The starting design is a 124-residue nanobody against a bacterial protein containing a dinitrogenase iron-molybdenum cofactor biosynthesis domain. All structures and binding effects described here come from computation, and none is a laboratory measurement.

Target sequence: MKIVIISKAEYVAPRFDLATEVTIYSVISGRTKGEPRTVLLPGPSGDDLCGLILKEDANMIVCGGIEEEHYQYLVWKKIKVVDRVIGKTADVLSLALAGNLQAGAIVRGEVDGGSEK

Starting nanobody: QVQLVESGGGLVQTGDSLRLSCAASGRIDSRYWMGWFRQAPGKERELVAAIRWGSGLTYYADFAKGRFTISRDNAKNMLYLRMSSLKPEDTAVYYCAASGKRGPGGKESVYAYWGQGTQVTVSS

In silico complex, binder last:
């Protein structure tokens, strides 16, 4: 299974059609396998991004805002689209692996430095 | 303002291949779609395949995957459908269509320009 997060550095990119970066996770039995891959596009293009998602054999993508035509295209290709997500890719990925990531999620990471107790 | 003329239909046998062509007159926006639809007697018209005119992104209906190939020639303003491994259930009138607006290429509602159709009949 492959999860693709439409990313901008450590965050989910706000706009699908303006994104130039994706982070690709290989997932086996609910856990990532190996290191994630980052792939860069030469410039923003929703069509080229759709093409990349298909070339990578993605089962699921996570993104911010996405235009209806690209959303419907990916759904037609049997790719699950979790859109309107805000948050860090690491936190968003953790929710996705647990089956708890929903469209529209605003994902807040841990804000303290850890548990002192 | 796009006129579409299909050709290449006919009577073939199960297992045969057939290539449909569609000549478009008029300019097709690179962000629009062209597609093939089909309608069998007594059934609703359904998408077979679509292609984004500029980028070449494609849609295929499930029944078409692995058997049909959509392609286009932007310079000649031509759309093609190569059909292989034809079955009797592929018997239908096949329509060339072009979208009249941006939108999902898999949705019939975005297609404003239609050809007259070409009959494909697949005998057992």
């Amino acid at each position: 299974m492959k999860i693709v997060i439409i990313s901008k550095a450590e965050y989910v990119a706000p706009r699908f059609d303006l994104a130039t970066e994706v982070t690709i996770y290989s997932v086996i039995s609910g856990r990532t396998k190996g290191e994630p891959r980052t792939v860069l596009l030469p410039g923003p293009s929703g069509d080229d991004l759709c093409g990349l998602i298909l070339k990578e054999d993605a089962n699921m993508i996570v993104c911010g805002g996405i235009e209806e035509e690209h959303y419907q295209y990916l759904v037609w290709k049997k790719i699950k689209v979790v859109d309107r997500v805000i948050g860090k890719t690491a936190d968003v990925l953790s929710l996705a692996l647990a089956g708890n990531l929903q469209a529209g999620a605003i994902v807040r990471g841990e804000v303290d430095g850890g548990s002192e107790k | 303002q796009v006129q579409l003329v299909e050709s290449g239909g006919g009577l073939v046998q199960t297992g045969d291949s057939l290539r449909l062509s569609c000549a478009a007159s008029g300019r097709i926006d690179s962000r629009y779609w062209m597609g093939w639809f089909r309608q069998a007697p007594g059934k609703e018209r359904e998408l077979v395949a679509a292609i984004r005119w500029g980028s070449g992104l494609t849609y295929y209906a499930d029944f078409a995957k692995g058997r049909f190939t959509i392609s286009r020639d932007n310079a000649k303003n031509m759309l093609y459908l190569r059909m292989s491994s034809l079955k009797p259930e592929d018997t239908a009138v096949y329509y060339c269509a072009a979208s009249g607006k941006r939108g999902p290429g898999g949705k019939e509602s975005v297609y404003a320009y239609w050809g007259q159709g070409t009959q494909v009949t697949v005998s057992s």

Residues are numbered sequentially along each chain, not by an antibody scheme. The nanobody sits on a mostly helical patch, with its CDR2 loop running from the target's Asp47 across Tyr73 to Trp76 and Lys77. CDR3 reaches the target's Glu67, Glu69 and Gln72. Trp33 in CDR1 rests on the target's Tyr73, while framework residues Leu47 and Tyr60 meet its Trp76. Each variant mutates the incumbent, the best nanobody so far, and is compared with it.

What happens when leucine 57 goes to proline and tyrosine 59 to leucine? In CDR2, Leu57 lies against the target's Asp47 and Tyr73, and Tyr59 against its Tyr73 and Trp76.

Prediction: Computed binding goes down sharply, and no reliable pose emerges. Proline may distort the backbone and leucine gives up an aromatic ring, but their effects cannot be separated.

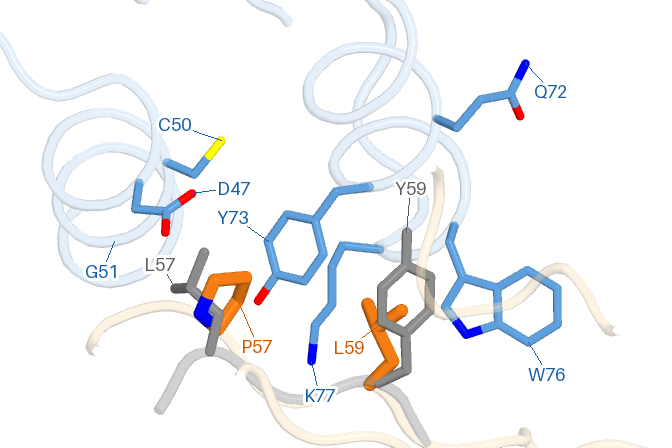
Leucine 57 to proline and tyrosine 59 to leucine, overlaid on the earlier pose near the target's Asp47, Tyr73 and Trp76, with old side chains gray, new ones orange and target residues blue. Each close-up shows one of several predicted models, with close polar atoms joined by dashes; a bond that most other predictions lack is treated as absent in the text.

How does serine 55 to methionine fare alongside tyrosine 59 to arginine? Ser55, in CDR2, hydrogen bonds to the target's Asp47, and Tyr59 contacts its Tyr73 and Trp76.

Prediction: The pair is expected to reduce affinity greatly, leaving the placement uncertain. Methionine cannot replace serine's hydrogen bond, and arginine brings charge to an aromatic patch. Either could be responsible.

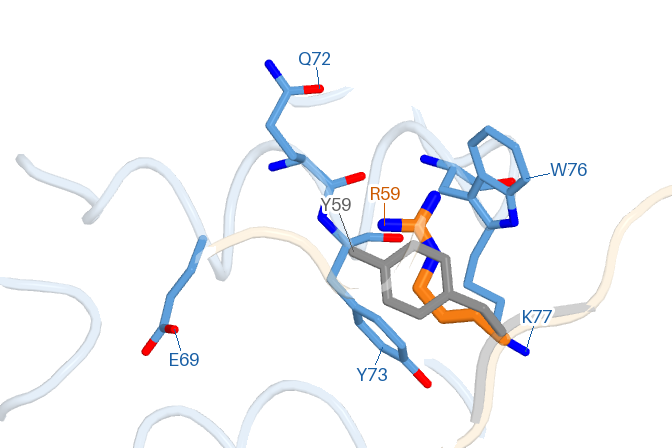
Tyrosine 59 to arginine, overlaid on the earlier pose near the target's Tyr73, Trp76 and Lys77.

What follows from leucine 57 to phenylalanine with glycine 106 to leucine? Leu57 touches the target's Asp47 and Tyr73, while Gly106 in CDR3 has no lasting contact.

Prediction: Predicted binding is weaker, with no dependable pose. The ring may be too bulky at 57, or CDR3 may need glycine's flexibility.

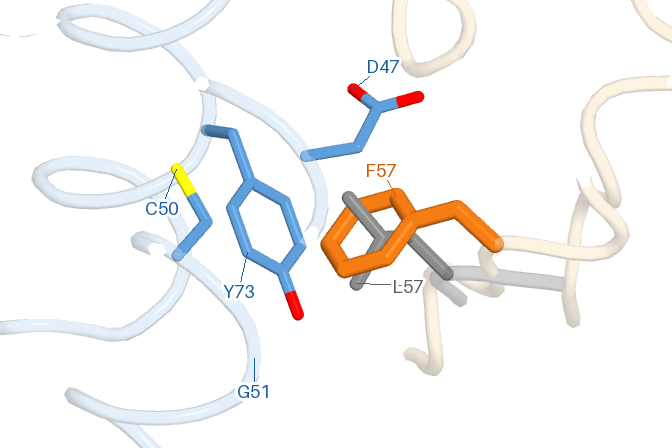
Leucine 57 to phenylalanine, near the target's Asp47, Cys50, Gly51 and Tyr73.

What is the effect of arginine 52 to lysine and threonine 58 to lysine, both in CDR2? Arg52 forms salt bridges with the target's Asp47 and Glu69, and the Thr58 backbone hydrogen bonds to its Tyr73 and Lys77.

Prediction: Computed binding goes up, and both mutations enter the incumbent. The lysines keep the same contacts, so the interaction pattern does not explain the gain, and neither can be credited alone.

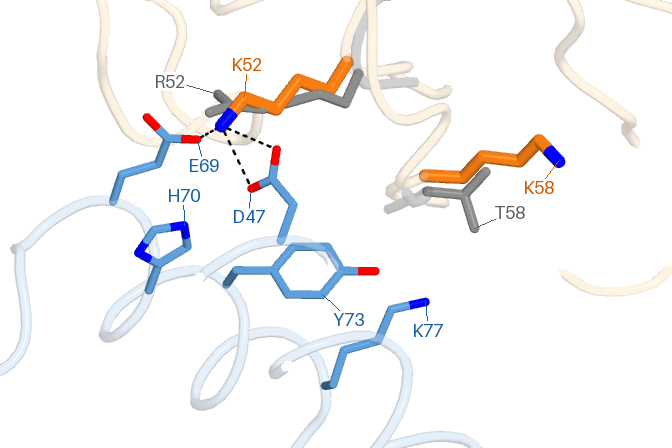
Arginine 52 to lysine and threonine 58 to lysine, with the target's Asp47, Glu69, Tyr73 and Lys77.

How does lysine 58 to methionine compare? Lys58 holds the target's Tyr73 and Lys77 through backbone hydrogen bonds.

Prediction: Predicted binding is much stronger, and Met58 joins Lys52 in the incumbent. The backbone bond to Lys77 stays, the one to Tyr73 goes, and the nanobody's Trp33 gains a hydrogen bond to the target's Glu69. Methionine makes no evident side-chain contact, so the benefit is probably indirect, perhaps from settling the loop or removing a positive charge near Lys77.

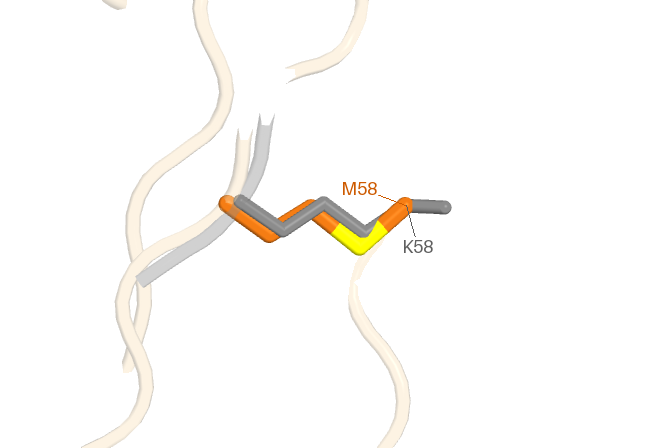
Lysine 58 to methionine, with no target residue near enough to be drawn.

What do tyrosine 59 to valine and arginine 102 to lysine do together? Tyr59 lies on the target's Tyr73 and Trp76, and Arg102 in CDR3 now forms a salt bridge with Glu67.

Prediction: Computed binding falls steeply. Both replacements keep their partners, but Trp33 loses its hydrogen bond to the target's Glu69. The smaller valine may cover the rings less well, though the lysine could also contribute.

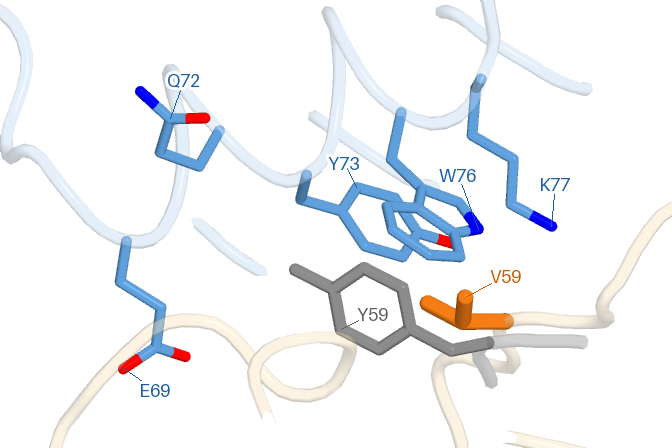
Tyrosine 59 to valine, beside the target's Tyr73 and Trp76.

What comes of lysine 52 to arginine with leucine 57 to tyrosine? Lys52 pairs with the target's Asp47 and Glu69, and Leu57 nestles against its Asp47 and Tyr73.

Prediction: A large loss of affinity is expected, and the model finds no convincing pose. Both side chains grow, which may crowd the space around Asp47.

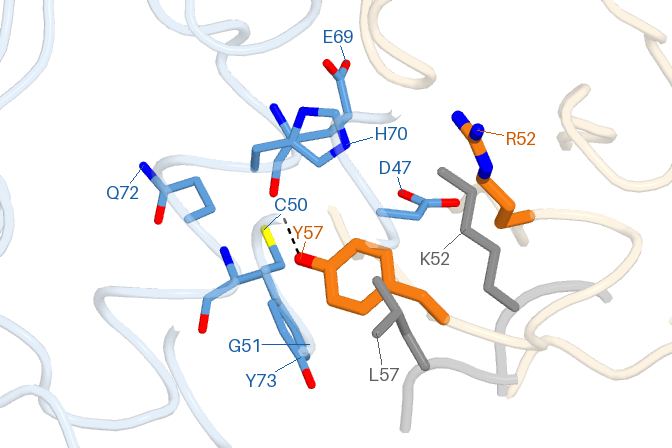
Leucine 57 to tyrosine and lysine 52 to arginine, near the target's Asp47, Glu69 and Tyr73.

What does tyrosine 59 to aspartate do by itself? Tyr59 rests on the target's Tyr73 and Trp76, with Lys77 nearby.

Prediction: Predicted binding is weaker. Asp59 leaves the rings for a salt bridge with Lys77, and the interface shifts. Arg102 reaches the target's Glu69 and Pro104 meets its Tyr73 and Trp76, but Leu47 leaves Trp76 and the hydrogen bonds from Trp33 and Met58 disappear. The new contacts apparently make up for only part of the loss.

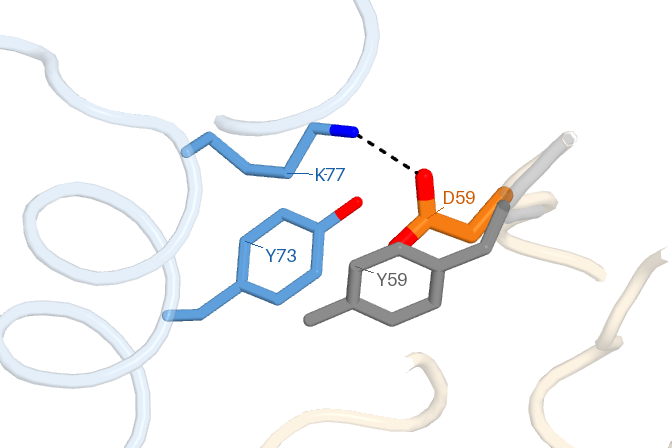
Tyrosine 59 to aspartate, with the old binder overlaid on the new pose beside the target's Tyr73 and Lys77.

What results from glycine 100 to serine and serine 109 to alanine? Neither CDR3 residue touches the target consistently.

Prediction: Computed binding is essentially unchanged, and the incumbent stays. The new residues also make no steady contact, which probably explains why these small changes are tolerated.

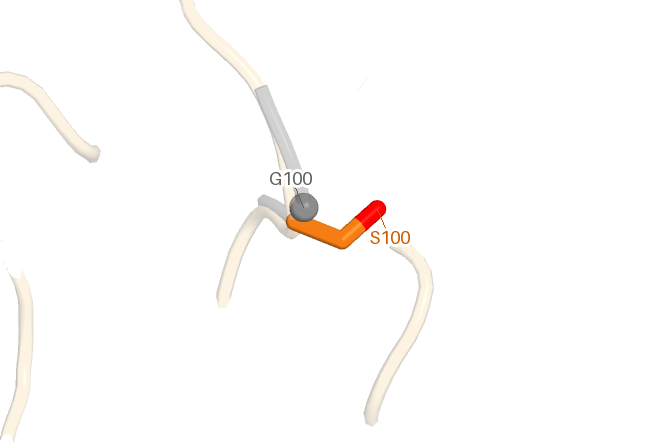
Glycine 100 to serine, with no target residue within drawing range.

How does tyrosine 59 to phenylalanine perform? The mutation removes only the hydroxyl from the ring that lies against the target's Tyr73 and Trp76.

Prediction: It is expected to reduce affinity severely, and the pose becomes unreliable. The hydroxyl seems to matter, although no hydrogen bond from it appears in the incumbent to explain why.

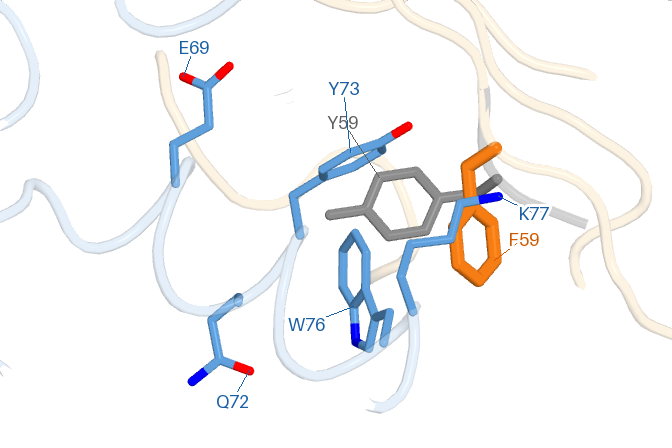
Tyrosine 59 to phenylalanine, near the target's Glu69, Gln72, Tyr73 and Trp76.

What happens with tyrosine 59 to isoleucine and glycine 106 to isoleucine? Tyr59 contacts the target's Tyr73 and Trp76, while Gly106 only grazes Trp76.

Prediction: Predicted binding is far weaker. Ile59 still meets both rings and Ile106 now presses on Trp76, so lost partners do not account for the result. Replacing tyrosine is a plausible cause, as is stiffening CDR3.

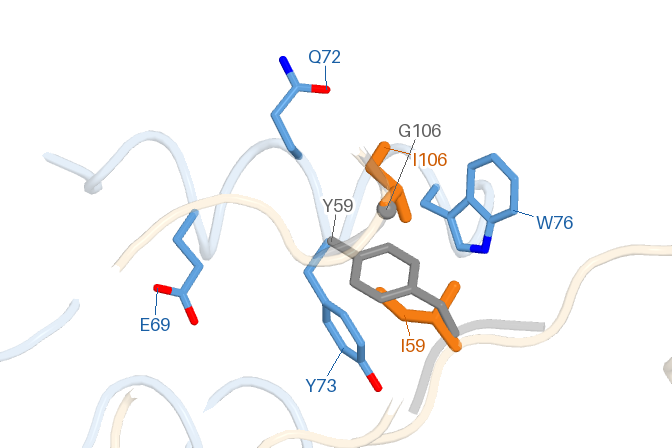
Tyrosine 59 to isoleucine and glycine 106 to isoleucine, by the target's Tyr73 and Trp76.

What is the effect of lysine 52 to arginine alone? Lys52 bridges the target's Asp47 and Glu69, as arginine does in the starting design.

Prediction: Computed binding drops a long way. Arginine makes the same salt bridges, but the Trp33 hydrogen bond to Glu69 is lost. With Met58 present, lysine is clearly preferred, perhaps because its smaller tip leaves room for Trp33 to reach that glutamate.

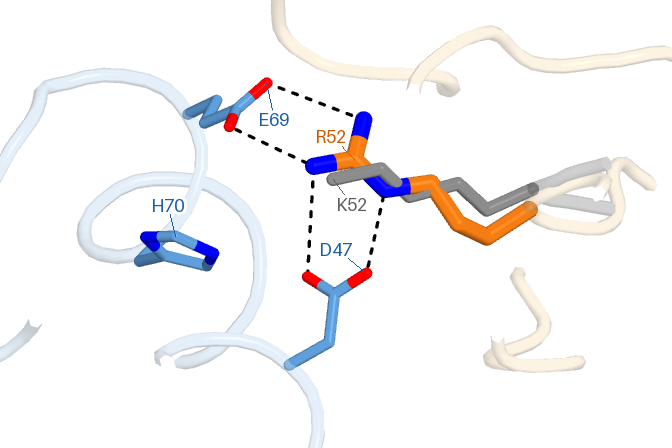
Lysine 52 to arginine, with the target's Asp47, Glu69 and His70.

How do lysine 52 to phenylalanine and arginine 102 to threonine fare? Lys52 pairs with the target's Asp47 and Glu69, and Arg102 with its Glu67.

Prediction: Much lower affinity is expected, and no trustworthy pose is found. Both mutations remove a positive charge facing acidic residues, a likely reason for the loss.

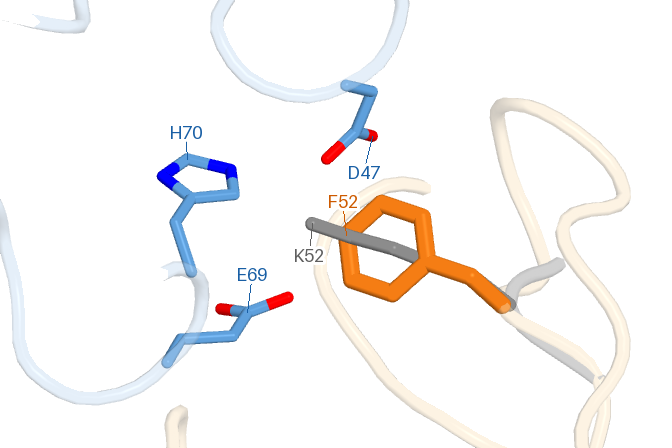
Lysine 52 to phenylalanine, overlaid on the earlier pose near the target's Asp47, Glu69 and His70.

What follows from tryptophan 33 to aspartate with lysine 52 to histidine? Trp33 touches the target's Tyr73 and hydrogen bonds to Glu69, which Lys52 also engages along with Asp47.

Prediction: Predicted binding is much weaker, and the nanobody has no clear placement. Aspartate may repel Glu69, while the shorter, mostly neutral histidine is unlikely to sustain the salt bridges.

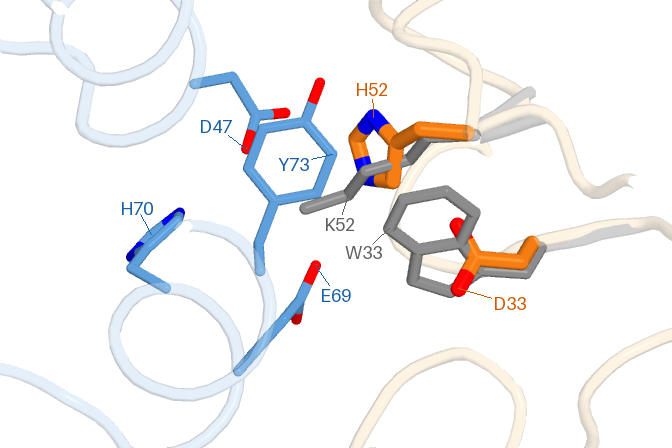
Tryptophan 33 to aspartate and lysine 52 to histidine, overlaid on the earlier pose near the target's Asp47, Glu69 and Tyr73.

What does proline 104 to leucine do? Pro104, in CDR3, sits against the target's Glu69 and Gln72.

Prediction: Computed binding goes down steeply. Leu104 keeps Gln72 but trades Glu69 for Tyr73. Arg102 gains a salt bridge to the target's Glu69, while Met58 loses its backbone bond to Lys77. Proline's compact, rigid ring may hold the loop in a shape that suits the whole interface.

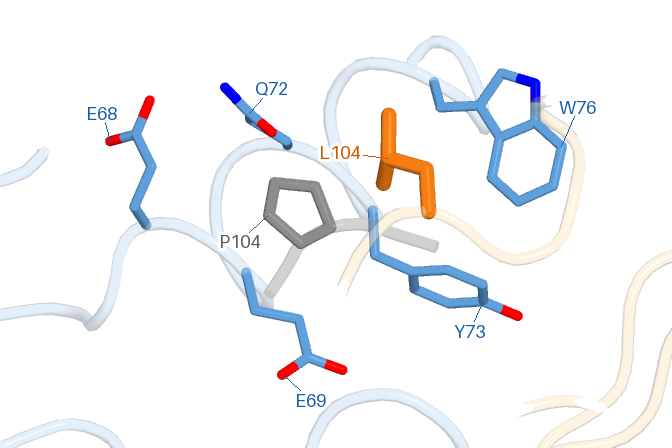
Proline 104 to leucine, among the target's Glu69, Gln72, Tyr73 and Trp76.

What comes of leucine 57 to arginine with proline 104 to threonine? Leu57 contacts the target's Asp47 and Tyr73, and Pro104 its Glu69 and Gln72.

Prediction: The pair is expected to reduce affinity greatly, with the pose left in doubt. Arginine may fit poorly despite the nearby acid, and threonine lacks proline's rigidity. Either could explain the result.

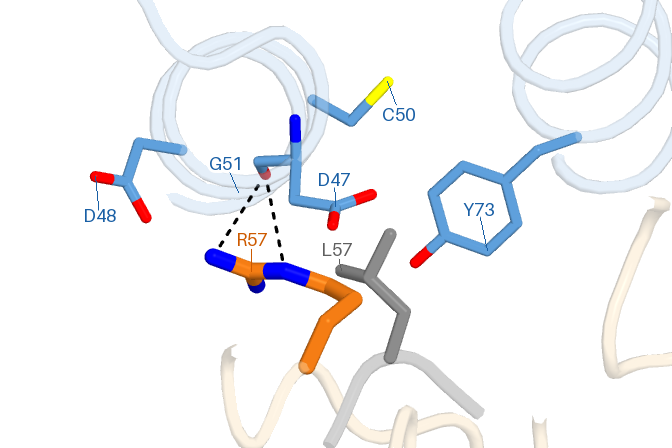
Leucine 57 to arginine, near the target's Asp47, Asp48 and Tyr73.

How does tyrosine 59 to tryptophan compare? Tyr59 presents a single ring to the target's Tyr73 and Trp76.

Prediction: Predicted binding is far weaker. Trp59 touches both residues, but Leu57 loses the target's Asp47 and Met58 loses its bond to Lys77. The larger ring may push CDR2 out of position.

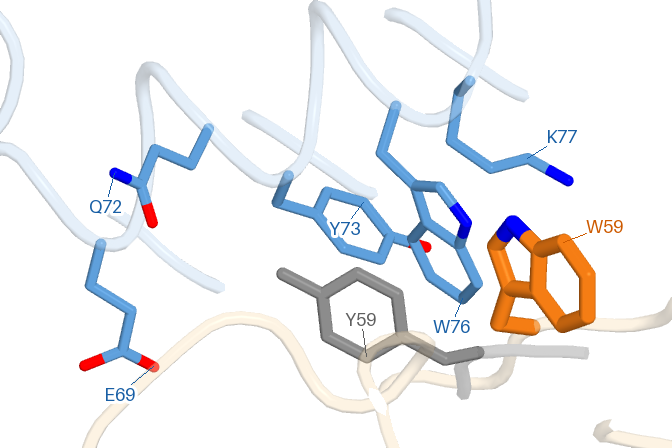
Tyrosine 59 to tryptophan, beside the target's Tyr73, Trp76 and Lys77.

The best design overall differs from the start by arginine 52 to lysine and threonine 58 to methionine. Its predicted binding is much stronger, and its interface is modelled with moderate confidence.

Final nanobody: QVQLVESGGGLVQTGDSLRLSCAASGRIDSRYWMGWFRQAPGKERELVAAIKWGSGLMYYADFAKGRFTISRDNAKNMLYLRMSSLKPEDTAVYYCAASGKRGPGGKESVYAYWGQGTQVTVSS

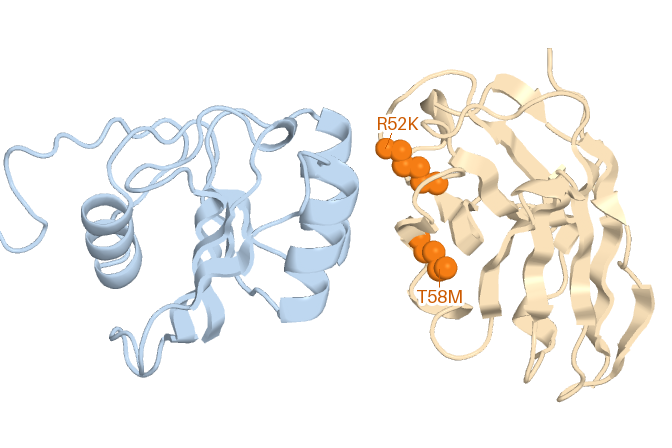
The whole final complex, with the target pale blue, the nanobody pale orange and the side chains that differ from the start as orange spheres.

Against the target's acidic residues, the predictions favor Lys52 between Asp47 and Glu69, Trp33 bonding to Glu69, and Arg102 facing Glu67. Against its Tyr73 and Trp76, they favor tyrosine at 59, since every variant replacing it has weaker computed binding. They also favor methionine over lysine at 58, and proline at 104 against Glu69 and Gln72.

The small polar Ser55 and nonpolar Leu57 are worth keeping beside the target's Asp47, although they, like Trp33 and Arg102, are changed only in pairs. Leu47 and the backbones of Tyr60 and Gly103 complete the interface but go untested. The predictions argue against removing the positive charges that face the acids or adding bulk at 52, 57, 59 or 104. Even swaps as mild as lysine to arginine or tyrosine to phenylalanine are predicted to be costly at this interface.